The starting design is a 73-residue helical minibinder that rests its second and third helices against a thioredoxin family protein from Ureaplasma. The target sequence may represent just one domain of that protein.

Target: MLKMLSKEDNLDALLATSQEKPLLLVFSATWCPPCRMLAKEIERLDDEMHGDEYNIVKVDVDQFNSLASQYGVSSIPSSFFIKNKEIVENKVGFMDINTLLVKLNKLK

Starting design: SIEEAERLGREAFEAAKRLVLAGVEPREVLELLIKAAEKIYDTLPEASDRTRFFNLAMDLNAELPEFMPENPQ

The predicted pose of the binder on its target:
Amino acid sequence: MLKMLSKEDNLDALLATSQEKPLLLVFSATWCPPCRMLAKEIERLDDEMHGDEYNIVKVDVDQFNSLASQYGVSSIPSSFFIKNKEIVENKVGFMDINTLLVKLNKLK
Amino acid sequence: SIEEAERLGREAFEAAKRLVLAGVEPREVLELLIKAAEKIYDTLPEASDRTRFFNLAMDLNAELPEFMPENPQ
Repeated sequence: MLKMLSKEDNLDALLATSQEKPLLLVFSATWCPPCRMLAKEIERLDDEMHGDEYNIVKVDVDQFNSLASQYGVSSIPSSFFIKNKEIVENKVGFMDINTLLVKLNKLK
Repeated sequence: SIEEAERLGREAFEAAKRLVLAGVEPREVLELLIKAAEKIYDTLPEASDRTRFFNLAMDLNAELPEFMPENPQ
């Protein structure tokens, strides 16, 4: 599943999905060129997945400023790799699809 | 090819600089440059080539403040 976080979403429920399959939480903004390039790699990843092996939630920091602060986000894009409701790793900056897959597969 | 993509990226960057010096609105020039870079990026099938192109684009972007109007006043 790949989606943008909305105000209607229950973040705790999304985090709970990380007990079954890895969750990637990405803080970004539309005005941010490296964020746009990372989004392209995430779309390529989503296009290649069958059976929805990973959950990916994108967070617009302009809409979810307090959540970004809660996660300690000081620079974007900022990606959080989550399993069993725990942040296993976070990475600031661009990642290509191969790097994304390596990190996500470690959490399976 | 990644070599051709890098050449096109550098050419787009140089063309953008000429447009700014000729008086074209810098925000408009920047948007055109970003769109051109995105189109080139999308043609690269290998992830390593996309990363290499991304790094070039970041290096070129660091040069933009020299030619782009800032509001230092």

All structures and binding outcomes here are computed predictions, with nothing measured in a laboratory.

From helix 2, the binder's E38 and D42 form salt bridges with the target's R36 and K40, respectively. The binder's Y41 lies against the target's M37, K40 and F94 and hydrogen-bonds to its E41. From helix 3, A47, R50, T51 and F54 reach a surface made up of the target's P34, M37, E41, R44, F94 and D96.

Each step makes substitutions in the binder and is compared with the best design so far.

## Step 1: R50F

The binder's R50 forms a salt bridge with the target's E41, but also lies against the like-charged R44. Would a neutral phenylalanine suit this mixed environment?

Result: R50F is predicted to destabilize the complex and is set aside. The variant cannot be placed reliably on the target, so its contacts are unknown. The salt bridge is probably worth more than any relief from repulsion.

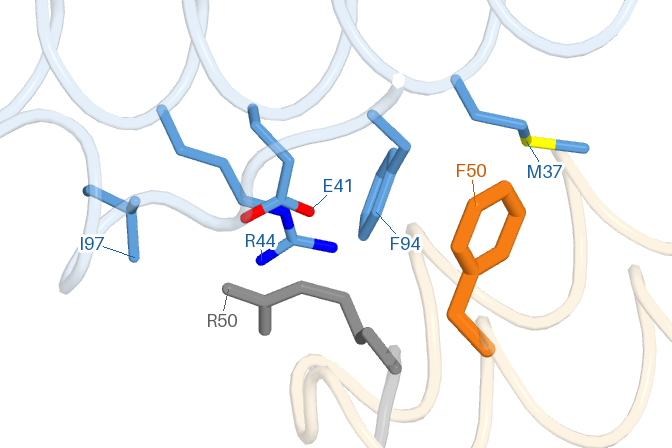
R50F near the target's E41 and R44, with the variant overlaid on the earlier pose, the old side chain gray, the new one orange and target residues blue. Each close-up shows one of several predicted models, with close polar atoms joined by dashes; a bond that most other predictions lack is treated as absent in the text.

## Step 2: Y41H and R50A

The binder's Y41 touches the target's M37, K40 and F94, and both it and R50 interact with the target's E41. Can a smaller histidine and an alanine take their places?

Result: This variant is expected to be a weaker binder and is dropped. Its position on the target is uncertain. Losing nonpolar surface and the salt bridge could both matter, but their effects cannot be separated.

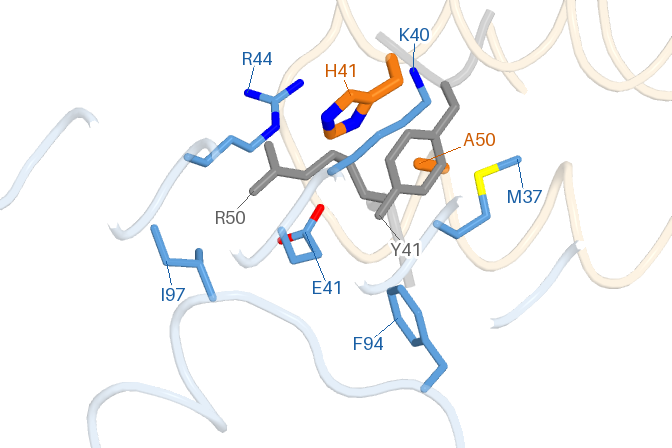
Y41H and R50A overlaid on the earlier pose, with the target's M37, K40, E41, R44 and F94.

## Step 3: M68A

M68 sits in a loop near the binder's C-terminus and has no lasting contact with the target. What happens when it is trimmed to alanine?

Result: Predicted binding is essentially unchanged, and M68 stays. Alanine also remains clear of the target, suggesting that this side chain contributes little.

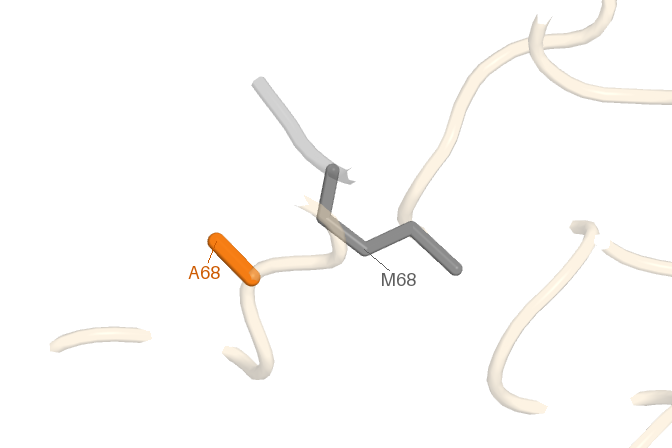
M68A, with the old binder overlaid on the new pose and no target residue close enough to draw.

## Step 4: E66R

The binder's E66, on helix 3, lies outside the interface. Does reversing its charge matter?

Result: The complex is predicted to be about as stable as before, so the substitution is not kept. Arginine finds no partner either, and the charge here seems unimportant.

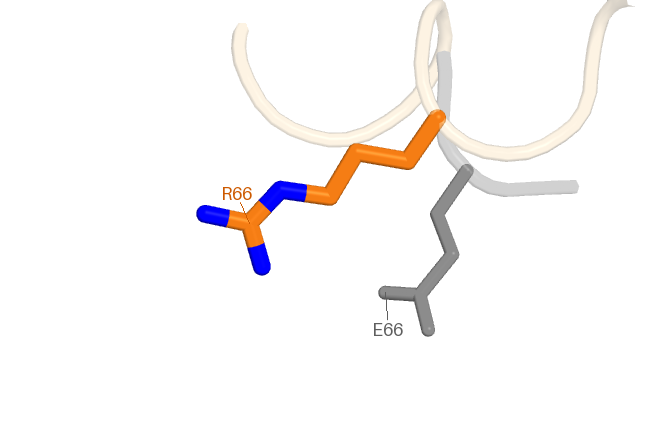
E66R, with no target residue near enough to show.

## Step 5: E38R

On helix 2, the binder's E38 pairs with the target's R36 and leans against K40. How does a charge reversal fare here?

Result: A weaker binder is expected, and E38 is retained. The model yields no dependable arrangement of the complex. Arginine probably replaces attraction with repulsion, since both target neighbors are positive.

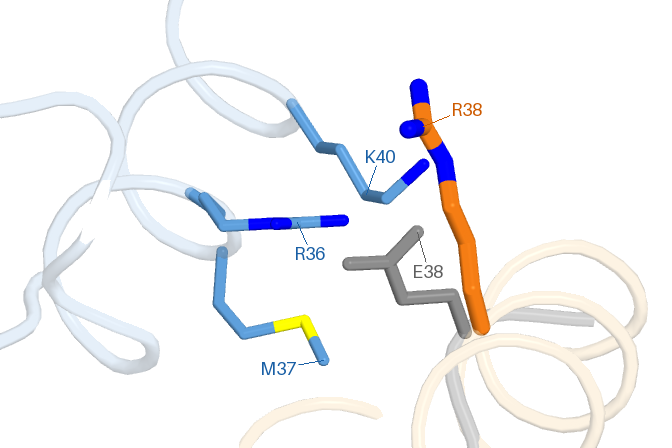
E38R overlaid on the earlier pose, beside the target's R36, M37 and K40.

## Step 6: A47R and S48N

Early in helix 3, the binder's A47 rests against the target's loop residue D96, which S48 only grazes. Can arginine and asparagine make use of that acidic neighbor?

Result: Together they are predicted to destabilize the complex, and neither is kept. No trustworthy binding geometry emerges. Arginine may be too large for the space despite its complementary charge, though S48N could also be responsible.

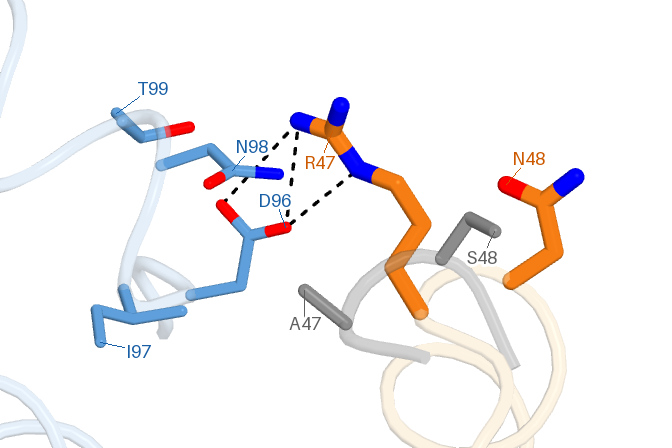
A47R and S48N near the target's D96, I97, N98 and T99.

## Step 7: R10I and N55K

Neither R10 on the binder's helix 1 nor N55 on helix 3 holds a contact with the target. What follows from removing a positive charge at the first and adding one at the second?

Result: Expected binding stays about level, and the starting design remains the best so far. Both new side chains stay off the target, which probably explains the indifference.

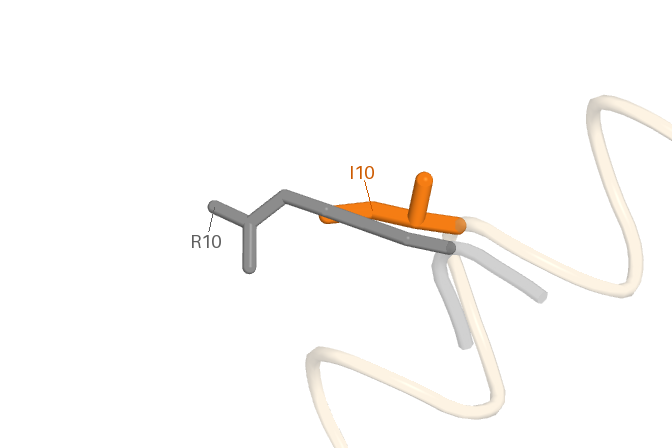
R10I, with no target residue within drawing range.

## Step 8: A57V and P65K

The binder's A57 and P65 both belong to helix 3, and neither consistently touches the target. What do a bulkier valine and a lysine in place of proline do?

Result: The pair is predicted to stabilize the complex, and both are carried forward. V57 just brushes the target's M37, while K65 makes no contact. Elsewhere, the binder's E31 gains a salt bridge with the target's R36, and its M58 settles against the target's P33. A small shift in how the helices sit may be responsible, but neither substitution can be credited alone.

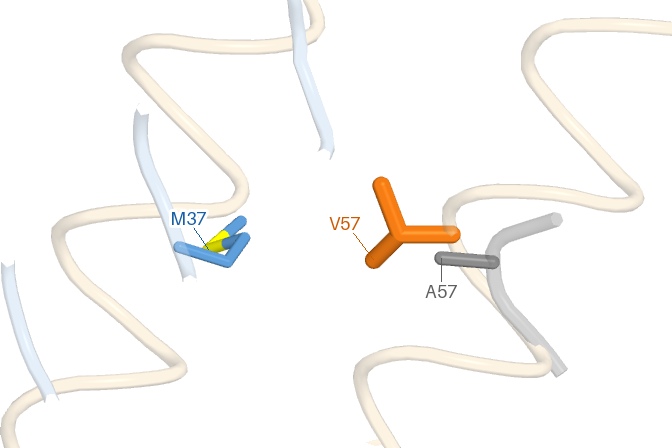
A57V beside the target's M37.

## Step 9: N55E and N61Y

The binder's N55 remains off the target, while N61, farther along helix 3, only skims the target's P33. How do glutamate and tyrosine compare?

Result: The variant is expected to be a stronger binder and becomes the best design so far. Y61 now lies against P33, whereas E55 has no regular partner. Aromatic rings often stack well on proline, making tyrosine the plausible contributor, although it is not tested alone.

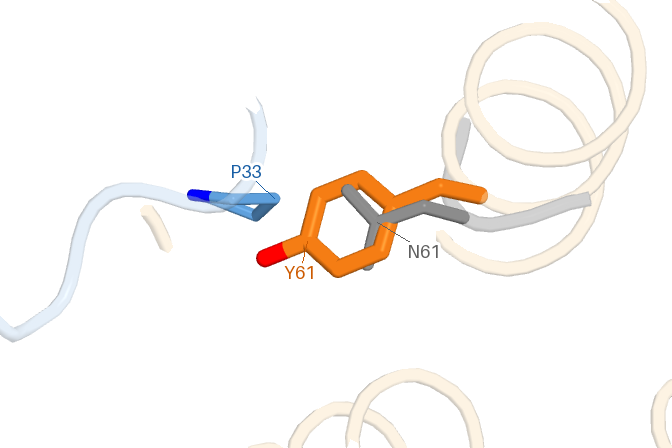
N61Y beside the target's P33.

## Step 10: E31D and F54I

The binder's E31 bridges to the target's R36, and its F54 covers the nonpolar patch of P34, M37 and F94. Can smaller residues of similar chemistry do the same jobs?

Result: The pair is predicted to destabilize the complex greatly and is discarded. D31 loses the salt bridge, perhaps for lack of reach. I54 touches the same target residues as phenylalanine but may fill the patch less fully. The binder's E38 gains contact with the target's M37, while D42 loses its close fit with K40 and M58 leaves P33. Either substitution could drive the loss.

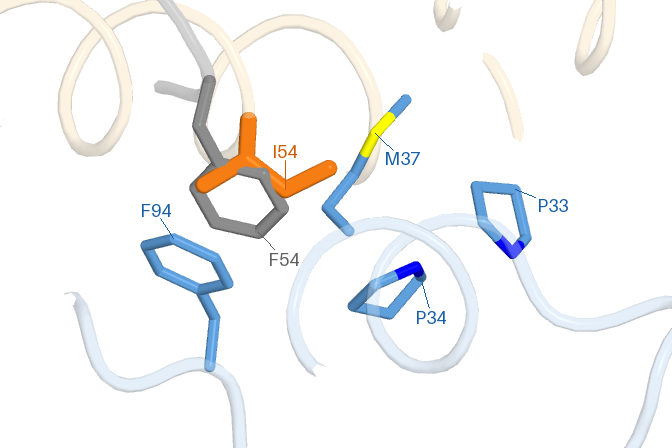
F54I among the target's P33, P34, M37 and F94.

## Step 11: E38K and F54W

The binder's E38 faces the target's R36 and K40, and F54 sits on P34, M37 and F94. What if they become lysine and the larger aromatic tryptophan?

Result: A much weaker binder is expected, and both substitutions are dropped. The variant finds no convincing placement. Lysine probably meets the same repulsion as arginine in step 5. Tryptophan may crowd the patch, but its own effect is unknown.

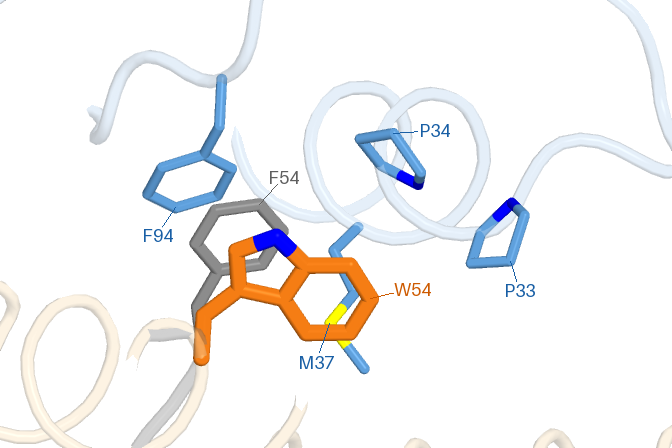
F54W overlaid on the earlier pose, among the target's P33, P34, M37 and F94.

## Step 12: D59S

The binder's D59 is on helix 3 but does not engage the target. Does a small, neutral serine make a difference?

Result: Predicted stability holds roughly steady, and D59 stays. Serine also makes no contact, so the interface apparently has little use for this side chain.

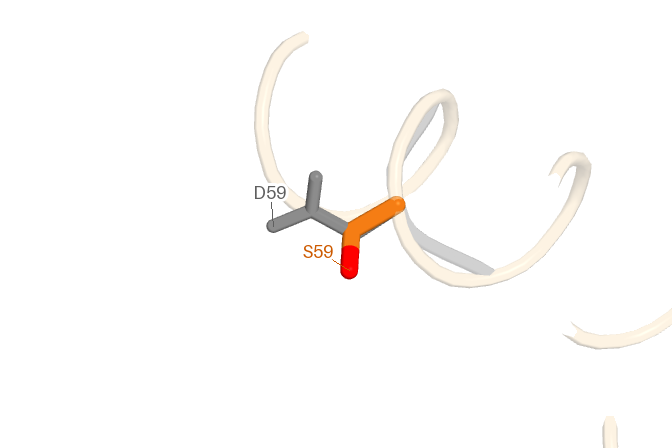
D59S, with no target residue close enough to appear.

## Step 13: D42Q

The binder's D42 lies against the target's K40 and forms a salt bridge with it. Can the longer, uncharged glutamine serve here?

Result: D42Q is predicted to destabilize the complex and is not adopted. Q42 still touches K40 and adds a backbone-mediated hydrogen bond with the target's R44, but the salt bridge is gone. The new bond apparently does not make up for the lost charge pair.

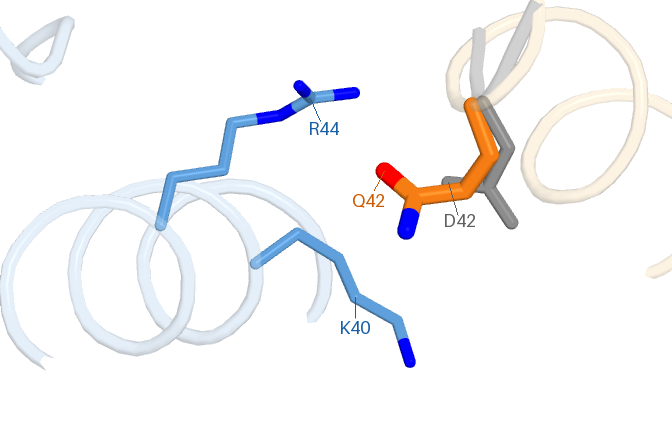
D42Q with the target's K40 and R44.

## Step 14: A47V and M58V

The binder's A47 meets the target's D96, and its M58 spans the target's P33 and P34. How does valine fit at both sites?

Result: The variant is expected to be a far weaker binder and is set aside. V47 still meets D96, but V58 reaches only P34. New contacts join the binder's I34, F53 and Y61 to the target's W31, M37 and P34, respectively. Meanwhile, the binder's E31 loses its salt bridge to R36, D42 its close fit with K40, and T51 its hydrogen bond to D96. The two changes together seem to shift the binder, trading polar links for less useful nonpolar ones.

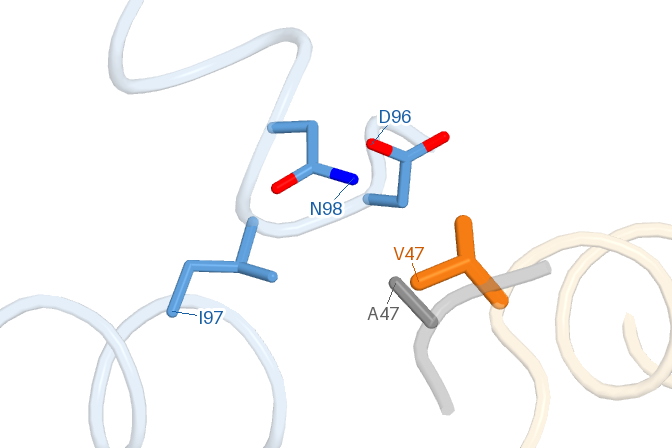
A47V near the target's D96, I97 and N98.

## Step 15: D42W and A47L

The binder's D42 pairs with the target's K40, and A47 sits against D96. Do large hydrophobic residues suit these charged neighbors?

Result: The prediction is a sharply destabilized complex, so neither is kept. Where the variant would sit is unclear. Tryptophan gives up the salt bridge, as glutamine did, and leucine may add crowding. Every larger residue tried at position 47 accompanies a predicted loss, though always alongside another substitution.

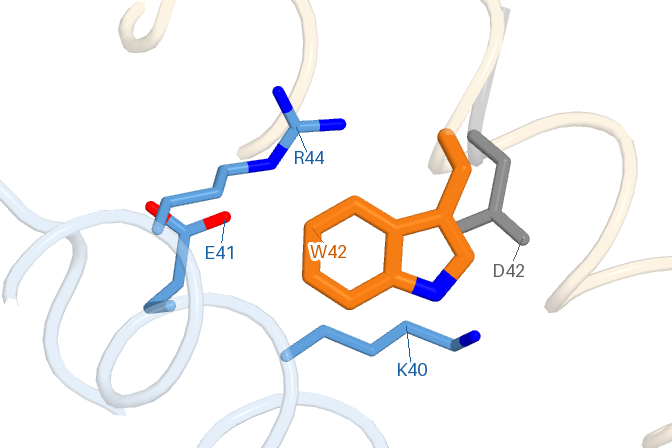
D42W overlaid on the earlier pose, near the target's K40, E41 and R44.

## Step 16: L33F

The binder's L33, on helix 2, has no sustained contact with the target. What does a larger, aromatic side chain do here?

Result: L33F is predicted to stabilize the complex and joins the best design so far. F33 does not touch the target either, but the binder's E38 gains contact with the target's M37. Phenylalanine may adjust packing within the binder, though the contacts alone do not explain the gain.

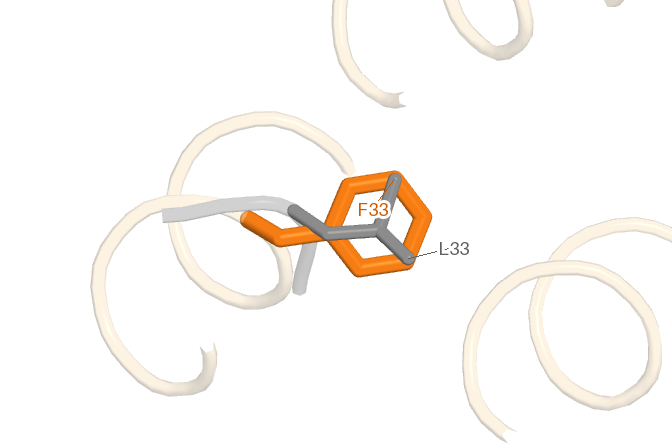
L33F, with no target residue near enough to draw.

## Step 17: M58A

The binder's M58 lies across the target's P33 and P34. Is alanine enough at this position?

Result: This single substitution is expected to give a much weaker binder, and methionine stays. A58 reaches neither proline. The binder's V57 moves against the target's M37, while E38 loses that contact. Methionine's long, flexible, nonpolar side chain probably supplies coverage that a methyl group cannot.

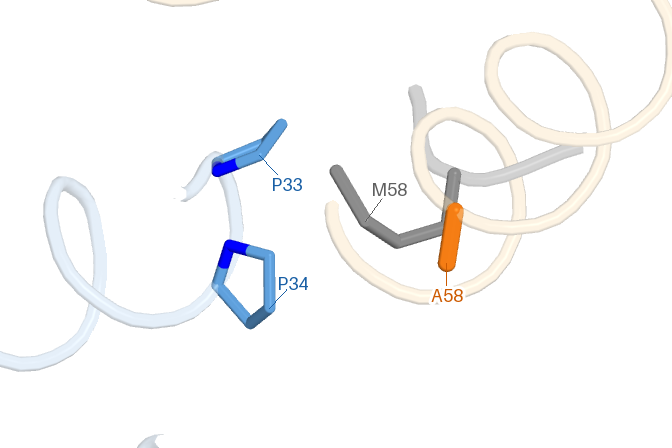
M58A beside the target's P33 and P34.

## Step 18: R27E and E63R

The binder's R27 on helix 2 and E63 on helix 3 both lie outside the interface. What happens when they trade charges?

Result: Little changes in predicted binding, and the swap is not carried forward. Neither new residue engages the target and the net charge is preserved, which may explain the tolerance.

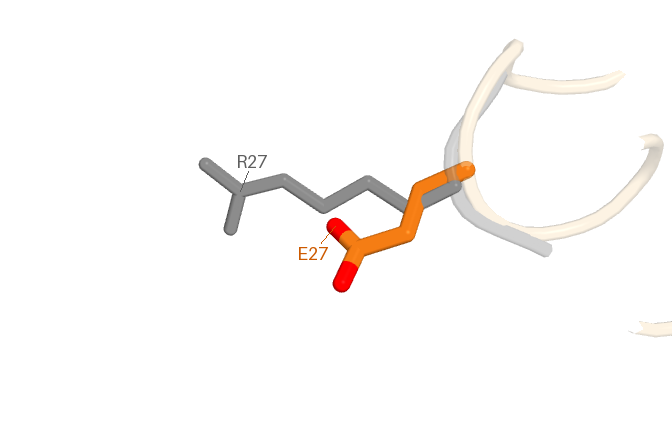
R27E, with no target residue in drawing range.

## Step 19: M58K and Y61E

The binder's M58 covers the target's P33 and P34, and Y61 also rests on P33. Can lysine and glutamate, long but charged, fill these roles?

Result: The pair is predicted to destabilize the complex severely and is dropped. K58 loses both prolines, and E61 only grazes P33. The binder's I34 also comes away from the target's R36, and E38 from M37. Charged groups are probably poor partners for these nonpolar rings, although the blame cannot be divided.

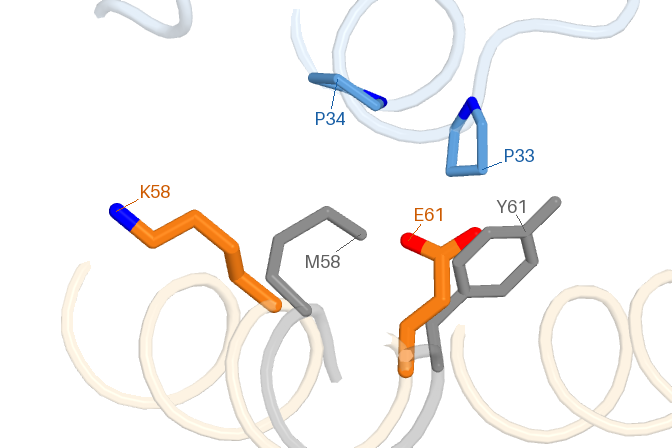
M58K and Y61E near the target's P33 and P34.

## The final design

The overall best is the design from step 16, carrying L33F, N55E, A57V, N61Y and P65K. It is expected to be a much stronger binder than the starting design, and its interface is modelled with confidence.

Final design: SIEEAERLGREAFEAAKRLVLAGVEPREVLELFIKAAEKIYDTLPEASDRTRFFELVMDLYAELKEFMPENPQ

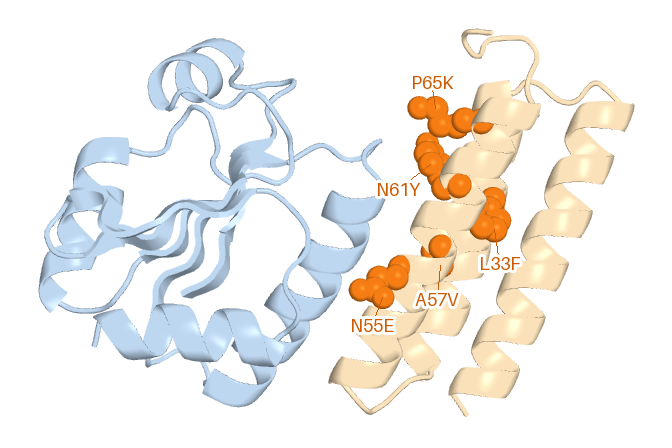
The whole final complex, with the target pale blue, the binder pale orange and side chains that differ from the start as orange spheres.

## What this target wants

The predictions favor nonpolar coverage of the target's P33, P34, M37 and F94. The binder supplies it with aromatic residues at 41, 54 and 61 and a long methionine at 58, supported by I34 against the target's P33 and R36. The evidence is clearest for M58, since the aromatics are only changed alongside other residues.

Around this patch, they favor complementary charges: binder glutamates at 31 and 38 for the target's R36, aspartate at 42 for K40, and arginine at 50 for the target's E41. Near the target's D96, the preferred design keeps a small alanine at 47 and a hydrogen-bonding threonine at 51. It also has F33, V57 and K65, which may help by shaping the binder itself.

The predictions argue against a positive charge at binder position 38, removing the charge at 42 or 50, and shortening M58. More tentatively, they disfavor bulk at 47, resizing F54 and placing charges against the target's prolines. Most substitutions away from the interface make little predicted difference.